# Shaping a nanobody against an archaeal DUF4258 protein

The target is a DUF4258 domain-containing protein from Archaea, or possibly one domain of it. The site covers a helix, several strands and nearby loops. Every structure and outcome here comes from computation, with nothing measured at the bench.

Target: MNKDIQFTKHASNMLKERKLTRKLIIDSIKTPDFREDGDGGIWYAIKKVGPRFLRVVISGKKKPYKVVTIYYDRRLRILNGKKETKK

Starting nanobody: QVQLQESGGGLEQPGGSLRLSCATSGVIVLILRMGWYRQAPGKQRELVATFDIGGYTKYADFVEGRFTISRDNAKNTVYLQMNGLRPEDTAVYYCHADVFLRRTFDEADYWGQGTQVTVSS

Modelled complex:
């Protein structure tokens, strides 16, 4: 039984709606292209998926992690090999 | 706790317009999705429109381009602009929010009390 990564009801619904697999999300958490910290124990795993950037919103600083939601972040782009946030 | 307050309902004629607002108050954490549902007499509550944290919108088929959901990020307020109103749009409209509570590290959902929209000739 995999207990390292759990999905909220909302995150599970996002997988269906955006036709994303749990494997892709788990891989994105394990080997993200970028990682960002947020407020209140939230952090982000960011993974390039084709021309888009998938943002995985995670709660928990240590396992088990809880995937809170998942979406493509349209603000992000690659400039000179580095991630950039559009203004 | 999170509380939702709807406003903007009322009586309108066919072809008219209304703008519904839903403001969140209380302990704000991470709002994952907000939107509007409606319930007409004798019918089940049904989705009208949602707006999620990623900026994605979803509309029920019956909206047929007449309604637009939007969000004021600064105010944690979601709007439903309703144009081209029809008598079949008559219903109680409920605001709904799906949130993540940082304090309990848990998901919760909240409903507003509802606002009546009545469209008559």
């Amino acid at each position: 039984m995999n207990k390292d990564i759990q999905f909220t009801k909302h995150a599970s619904n996002m997988l269906k709606e955006r036709k994303l697999t749990r494997k892709l999300i788990i891989d994105s958490i394990k080997t993200p292209d970028f990682r960002e910290d947020g407020d209140g124990g939230i952090w982000y795993a960011i993974k390039k998926v084709g021309p888009r950037f998938l943002r995985v919103v995670i709660s928990g600083k240590k396992k088990p992690y809880k995937v809170v939601t998942i979406y493509y972040d349209r603000r992000l782009r690659i400039l000179n090999g580095k991630k950039e946030t559009k203004k | 706790q999170v509380q939702l307050q709807e406003s903007g309902g009322g009586l309108e004629q066919p072809g008219g317009s209304l703008r519904l607002s839903c403001a969140t108050s209380g302990v704000i954490v991470l709002i994952l999705r907000m939107g509007w549902y409606r319930q007409a007499p004798g019918k089940q509550r049904e989705l009208v429109a949602t707006f999620d944290i990623g900026g994605y919108t979803k509309y029920a088929d019956f909206v047929e381009g007449r309604f637009t959901i939007s969000r004021d990020n600064a105010k944690n307020t979601v709007y439903l602009q309703m144009n081209g109103l029809r008598p079949e749009d008559t219903a109680v409209y409920y605001c709904h929010a799906d949130v993540f509570l940082r304090r309990t590290f848990d998901e919760a959902d909240y409903w507003g009390q509802g606002t009546q929209v009545t469209v008559s000739s």

Numbering runs sequentially along each chain, not by an antibody scheme. Each step modifies the reference, the best design so far.

## Around target I42

Could R to L at position 102 cost the binder some of its grip?

Result: No, the predicted grip tightens. In CDR3, R102 rests against target G40, while leucine also reaches target I42. A nonpolar side chain probably suits this greasy neighbour better. L102 joins the reference.

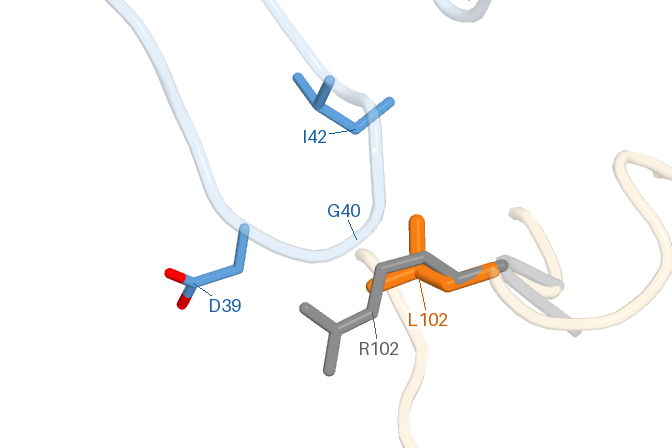
R to L at position 102 beside target D39, G40 and I42, with the old side chain gray, the new one orange and target residues blue. Throughout, dashed lines are the polar contacts of just the one model drawn; the discussion ignores those that don't recur across predictions.

Is binding enhanced by G to M at position 55 with F to D at position 100?

Result: No, predicted binding is greatly diminished. M55 in CDR2 gains contact with target R75. In CDR3, F100 lies against target I42, S59, K66 and V68, whereas aspartate keeps V68 and forms a salt bridge with K66. Neighbouring contacts shift too. The new charge pair probably cannot replace a broad ring.

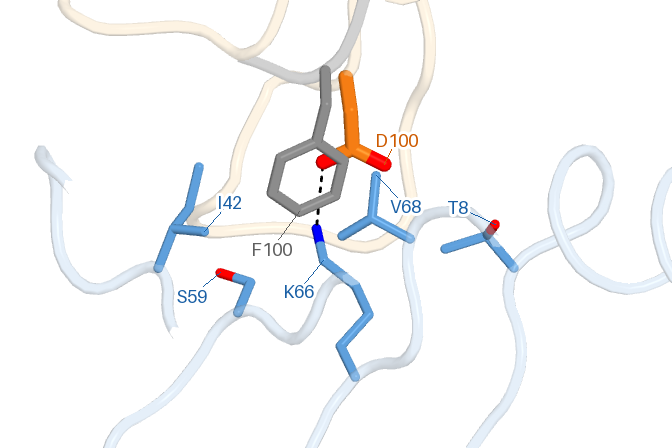
F to D at position 100, with target I42, S59, K66 and V68.

## Along the target's helix

Is binding gained or reduced with Y to V at position 56 and E to D at position 107?

Result: Reduced, in the prediction. In CDR2, valine only grazes target R18, where tyrosine sits snugly. In CDR3, the shorter D107 keeps glutamate's hydrogen bonds to the backbone of target K9 and H10 but loses its packing against K9. Either loss could matter.

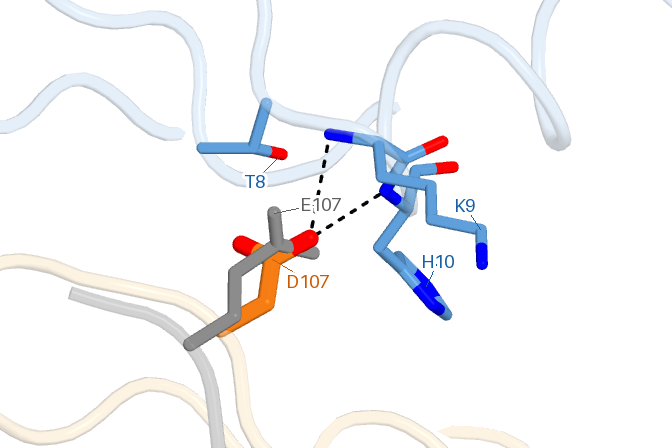
E to D at position 107, with target T8, K9 and H10.

Does D to Y at position 98 affect how the binder binds?

Result: It seems to: predicted binding weakens. D98 in CDR3 has no lasting contact in the reference, and tyrosine leans on target H10. However, binder R33 loses its salt bridge to target E17, and binder E107 its bond to target K9's backbone. The ring may unsettle its neighbours.

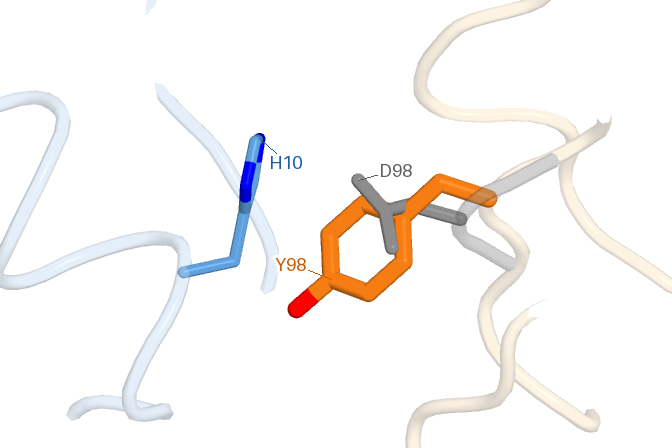
D to Y at position 98, with target H10.

With L to N at position 30 and L to H at position 32, does the binder hold on any differently?

Result: Yes, its predicted hold is far weaker. In CDR1, L32 nestles against target H10, V68 and T69, while L30 skims target I42, V57 and V68. Polar replacements plausibly suit this largely nonpolar surface poorly, but the variant cannot be placed reliably, so its contacts are unknown.

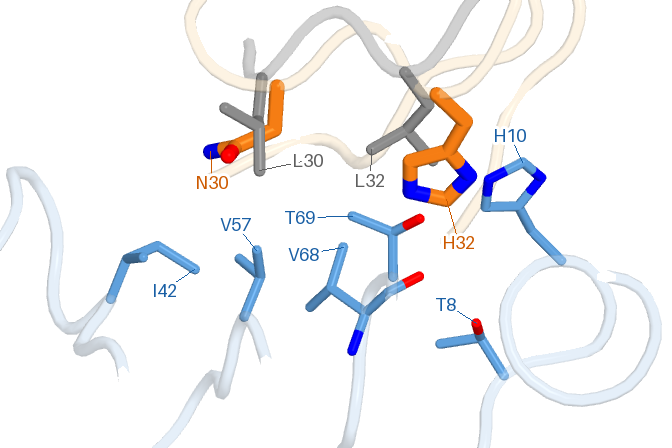
L to N at position 30 and L to H at position 32, with target H10, I42, V57, V68 and T69.

## The G40 loop and the R18 flank

Could L to K at position 102 cost the binder some grip?

Result: Yes, the predicted grip loosens. Lysine gives up leucine's packing on target G40 and I42, only brushing D39 and G40. Despite the acidic D39 nearby, nonpolar contact appears more valuable here than positive charge.

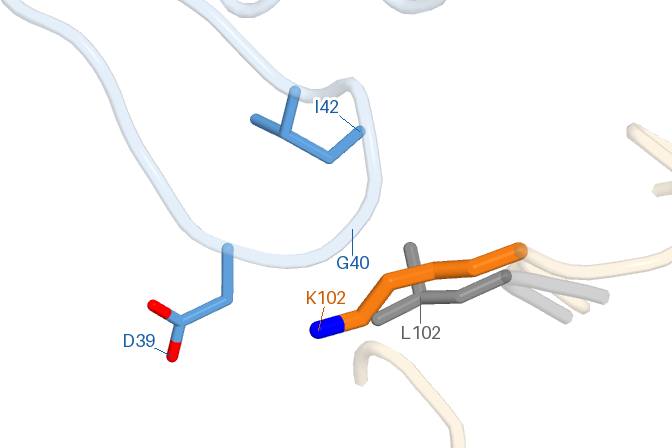
L to K at position 102, with target D39, G40 and I42.

Is binding enhanced by I to G at position 53 with L to D at position 102?

Result: No, it is predicted to diminish. Glycine removes the CDR2 side chain resting on target Y71, and D102 makes no stable contact. Two nonpolar contacts go at once, so their costs cannot be separated.

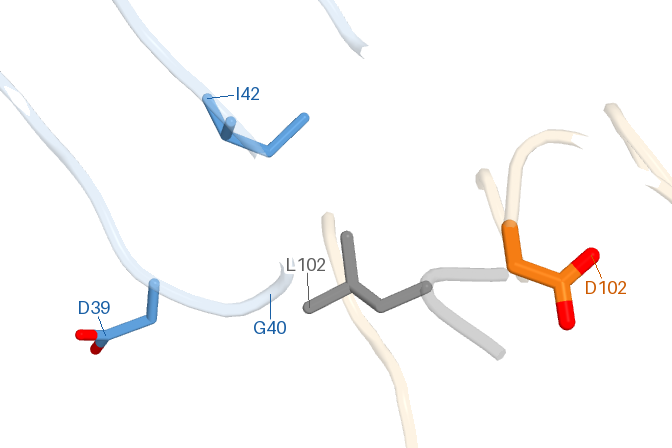
L to D at position 102, with target D39, G40 and I42.

Is binding gained or reduced with Y to A at position 56 and F to Y at position 100?

Result: Neither; the prediction is about unchanged. Y100 keeps all of phenylalanine's contacts and adds a hydrogen bond to target S59, while A56 loses close contact with target R18. Both swaps may be harmless, or they may cancel. Neither is carried forward.

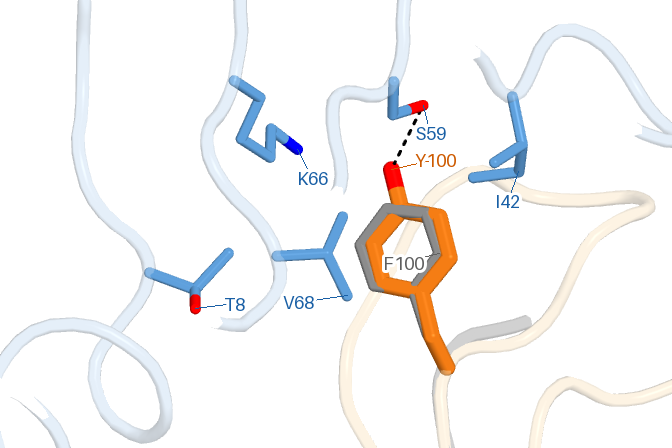
F to Y at position 100, with target I42, S59, K66 and V68.

Does L to I at position 30 with Y to E at position 56 affect binding?

Result: It seems to: predicted binding weakens sharply. I30 settles against target I42. E56 loses tyrosine's packing on target R18 and forms no salt bridge in return. Since A56 loses that packing too, the contacts do not explain so large a drop.

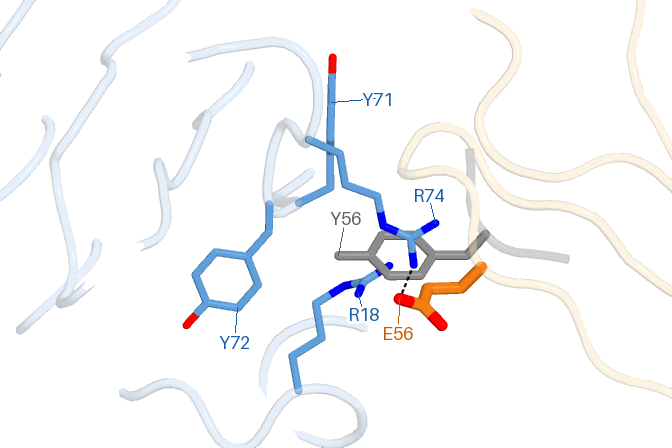
Y to E at position 56, with target R18, Y71 and R74.

## Target K66, H10 and their surroundings

With D to Y at position 98 and F to R at position 105, does the binder hold on any differently?

Result: Yes, it is predicted to hold on better. In CDR3, R105 keeps the backbone hydrogen bond that F105 makes to target K66, and adds bonds to target S59's side chain and the backbone of S59 and P64. Y98 again meets target H10, and binder R33 again loses its salt bridge. Because Y98 alone is unfavorable, the gain likely comes from arginine, with its reach and multiple hydrogen bond donors. Both swaps enter the reference.

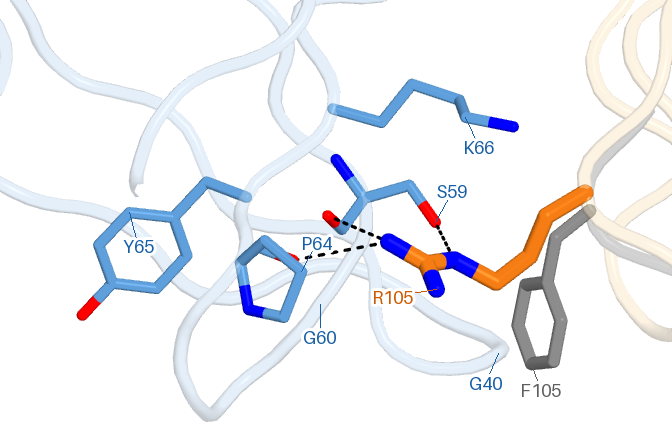
F to R at position 105, with target S59, G60, P64 and K66.

Could I to G at position 28 with R to I at position 33 cost the binder some grip?

Result: No, the predicted grip tightens. In CDR1, neither residue at position 28 engages the target. R33, already without its salt bridge, only skims target H10, while isoleucine fits against it. That packing may help, though glycine could also alter the loop's shape. The reference takes both.

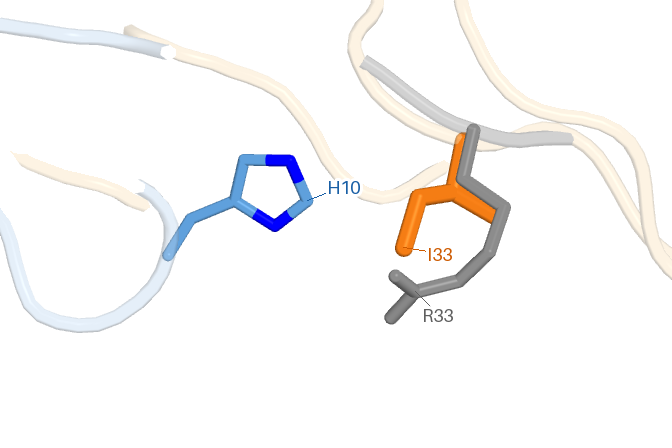
R to I at position 33, with target H10.

Is binding enhanced by K to Y at position 58 with E to Y at position 107?

Result: No, predicted binding falls steeply. K58 in CDR2 forms a salt bridge with target E17, and E107 bonds to the backbone of target K9 and H10. Tyrosines lack the charges that probably suit these spots, though this variant has no trustworthy pose to inspect.

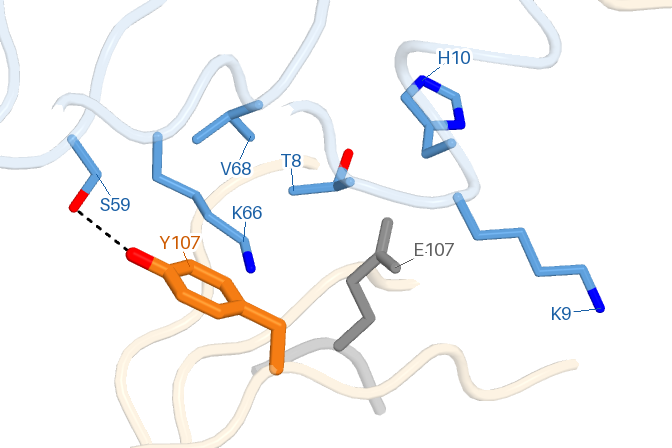
E to Y at position 107, with target T8, K9 and H10.

Is binding gained or reduced with I to W at position 53 and R to L at position 105?

Result: Reduced, by prediction. W53 extends isoleucine's contact with target Y71 to V57 and T69, and adds a hydrogen bond to Y71. L105 keeps only the backbone bond to target K66. Losing arginine's network may outweigh anything tryptophan offers.

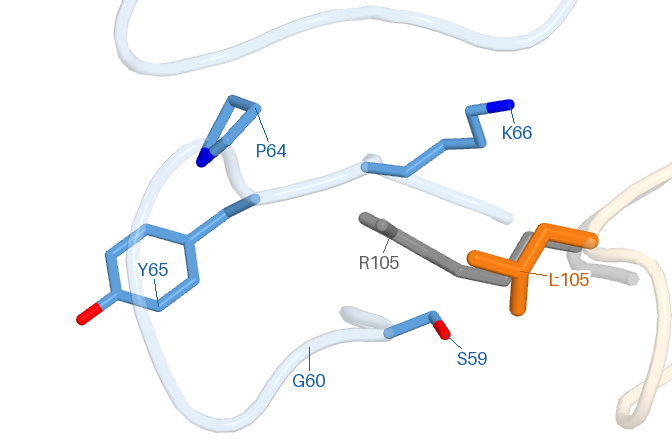
R to L at position 105, with target S59, P64 and K66.

## Where CDR2 and CDR3 meet the target

Does Y to M at position 56 with F to L at position 100 affect binding?

Result: It seems to: predicted binding becomes much weaker. M56, like Y56 in this reference, only grazes target E17 and R18. L100 keeps target V68 but loses T8, I42, S59 and K66, and binder R105 loses a bond to target S59. This suggests position 100 needs a ring's breadth as well as nonpolar character.

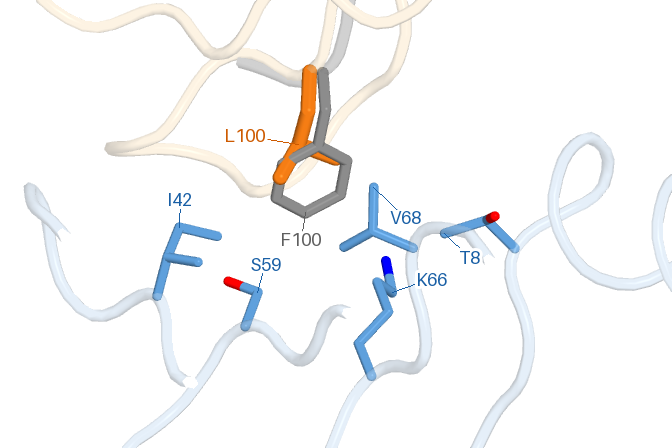
F to L at position 100, with target T8, I42, S59, K66 and V68.

With R to T at position 105 and E to H at position 107, does the binder hold on any differently?

Result: Yes, it is predicted to lose some hold. The short T105 bonds to target K66 but no longer reaches S59 or P64. H107 still touches target T8 but drops both backbone bonds to K9 and H10. Either loss could be responsible.

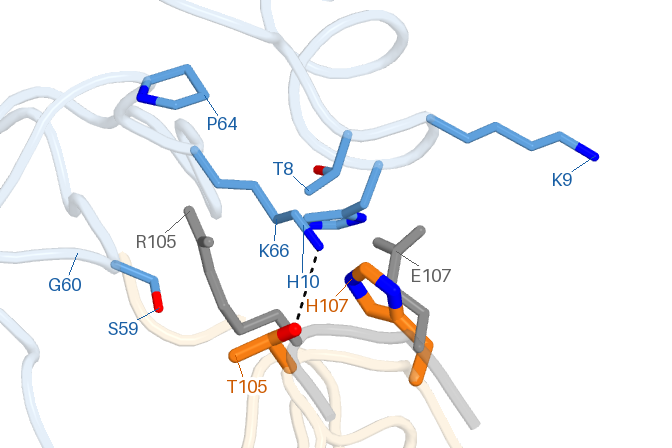
R to T at position 105 and E to H at position 107, with target K9, H10, S59, P64 and K66.

Could G to R at position 54 with G to D at position 55 cost the binder some grip?

Result: Yes, the predicted grip loosens. Both CDR2 glycines only skim the target. R54 lies against target Y71 but brings positive charge near target R18, and D55 finds no partner. Repulsion or lost loop flexibility may contribute.

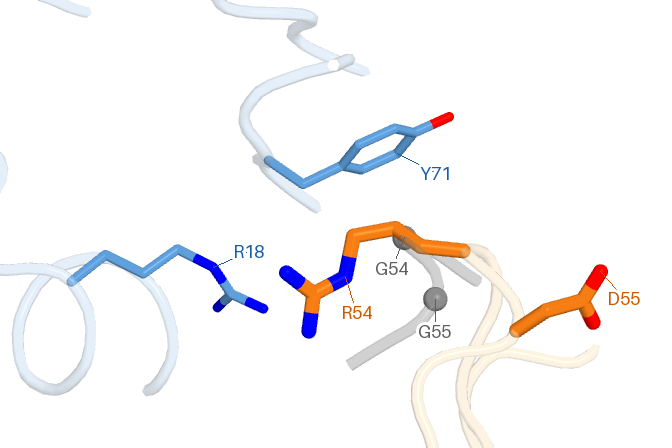
G to R at position 54 and G to D at position 55, with target R18 and Y71.

Is binding enhanced by R to H at position 105 with E to Q at position 107?

Result: No, predicted binding is greatly diminished. H105 keeps contact with target S59 and K66 but none of the backbone bonds. The uncharged Q107 bonds only to target H10's backbone, and binder F100 slips off target I42. Weakening both polar anchors together may explain the drop.

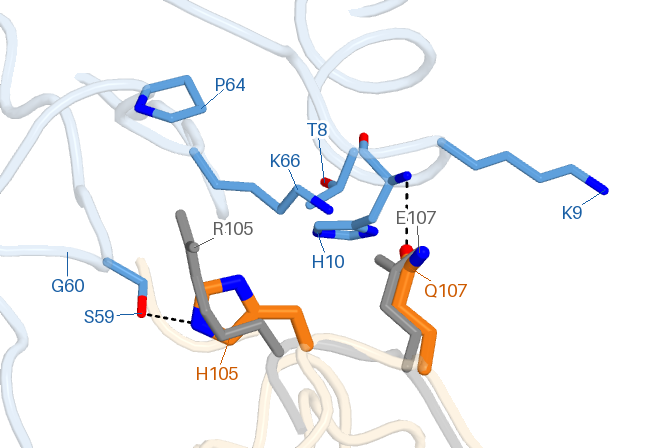
R to H at position 105 and E to Q at position 107, with target K9, H10, S59, P64 and K66.

## What this target wants

The best design carries G28, I33, Y98, L102 and R105. It is predicted to bind far better than the start, with a confidently modelled interface.

Final nanobody: QVQLQESGGGLEQPGGSLRLSCATSGVGVLILIMGWYRQAPGKQRELVATFDIGGYTKYADFVEGRFTISRDNAKNTVYLQMNGLRPEDTAVYYCHAYVFLLRTRDEADYWGQGTQVTVSS

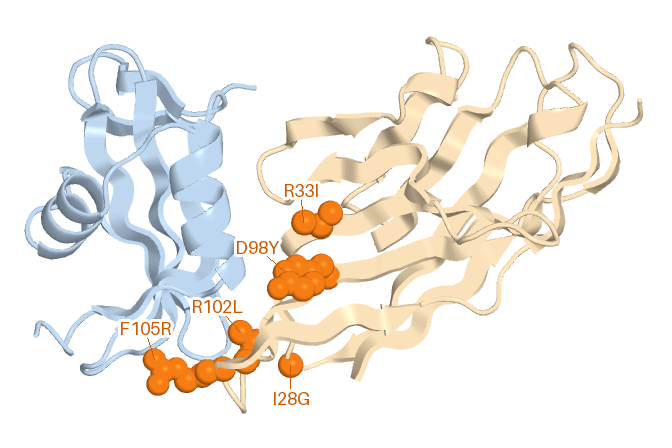
The final complex, with the target pale blue, the binder pale orange and side chains that differ from the start as orange spheres.

The predictions favor an aromatic ring at binder position 100, spanning target I42, S59, K66 and V68, with leucine at 102 beside target I42. They favor arginine at 105 for bonding to target S59 and P64, and glutamate at 107 for the backbone of target K9 and H10. Binder L32, I33 and Y98 surround target H10, although Y98 is unfavorable when introduced alone. Binder I53 covers target Y71, while binder D52 and K58 pair with target R18 and E17.

The predictions argue against charge at 102, small side chains at 100, polar ones at 30 and 32, positive charge near target R18, and giving up the hydrogen bonds at 105 and 107. Apart from positions 98 and 102, these lessons rest on paired swaps and remain inferences.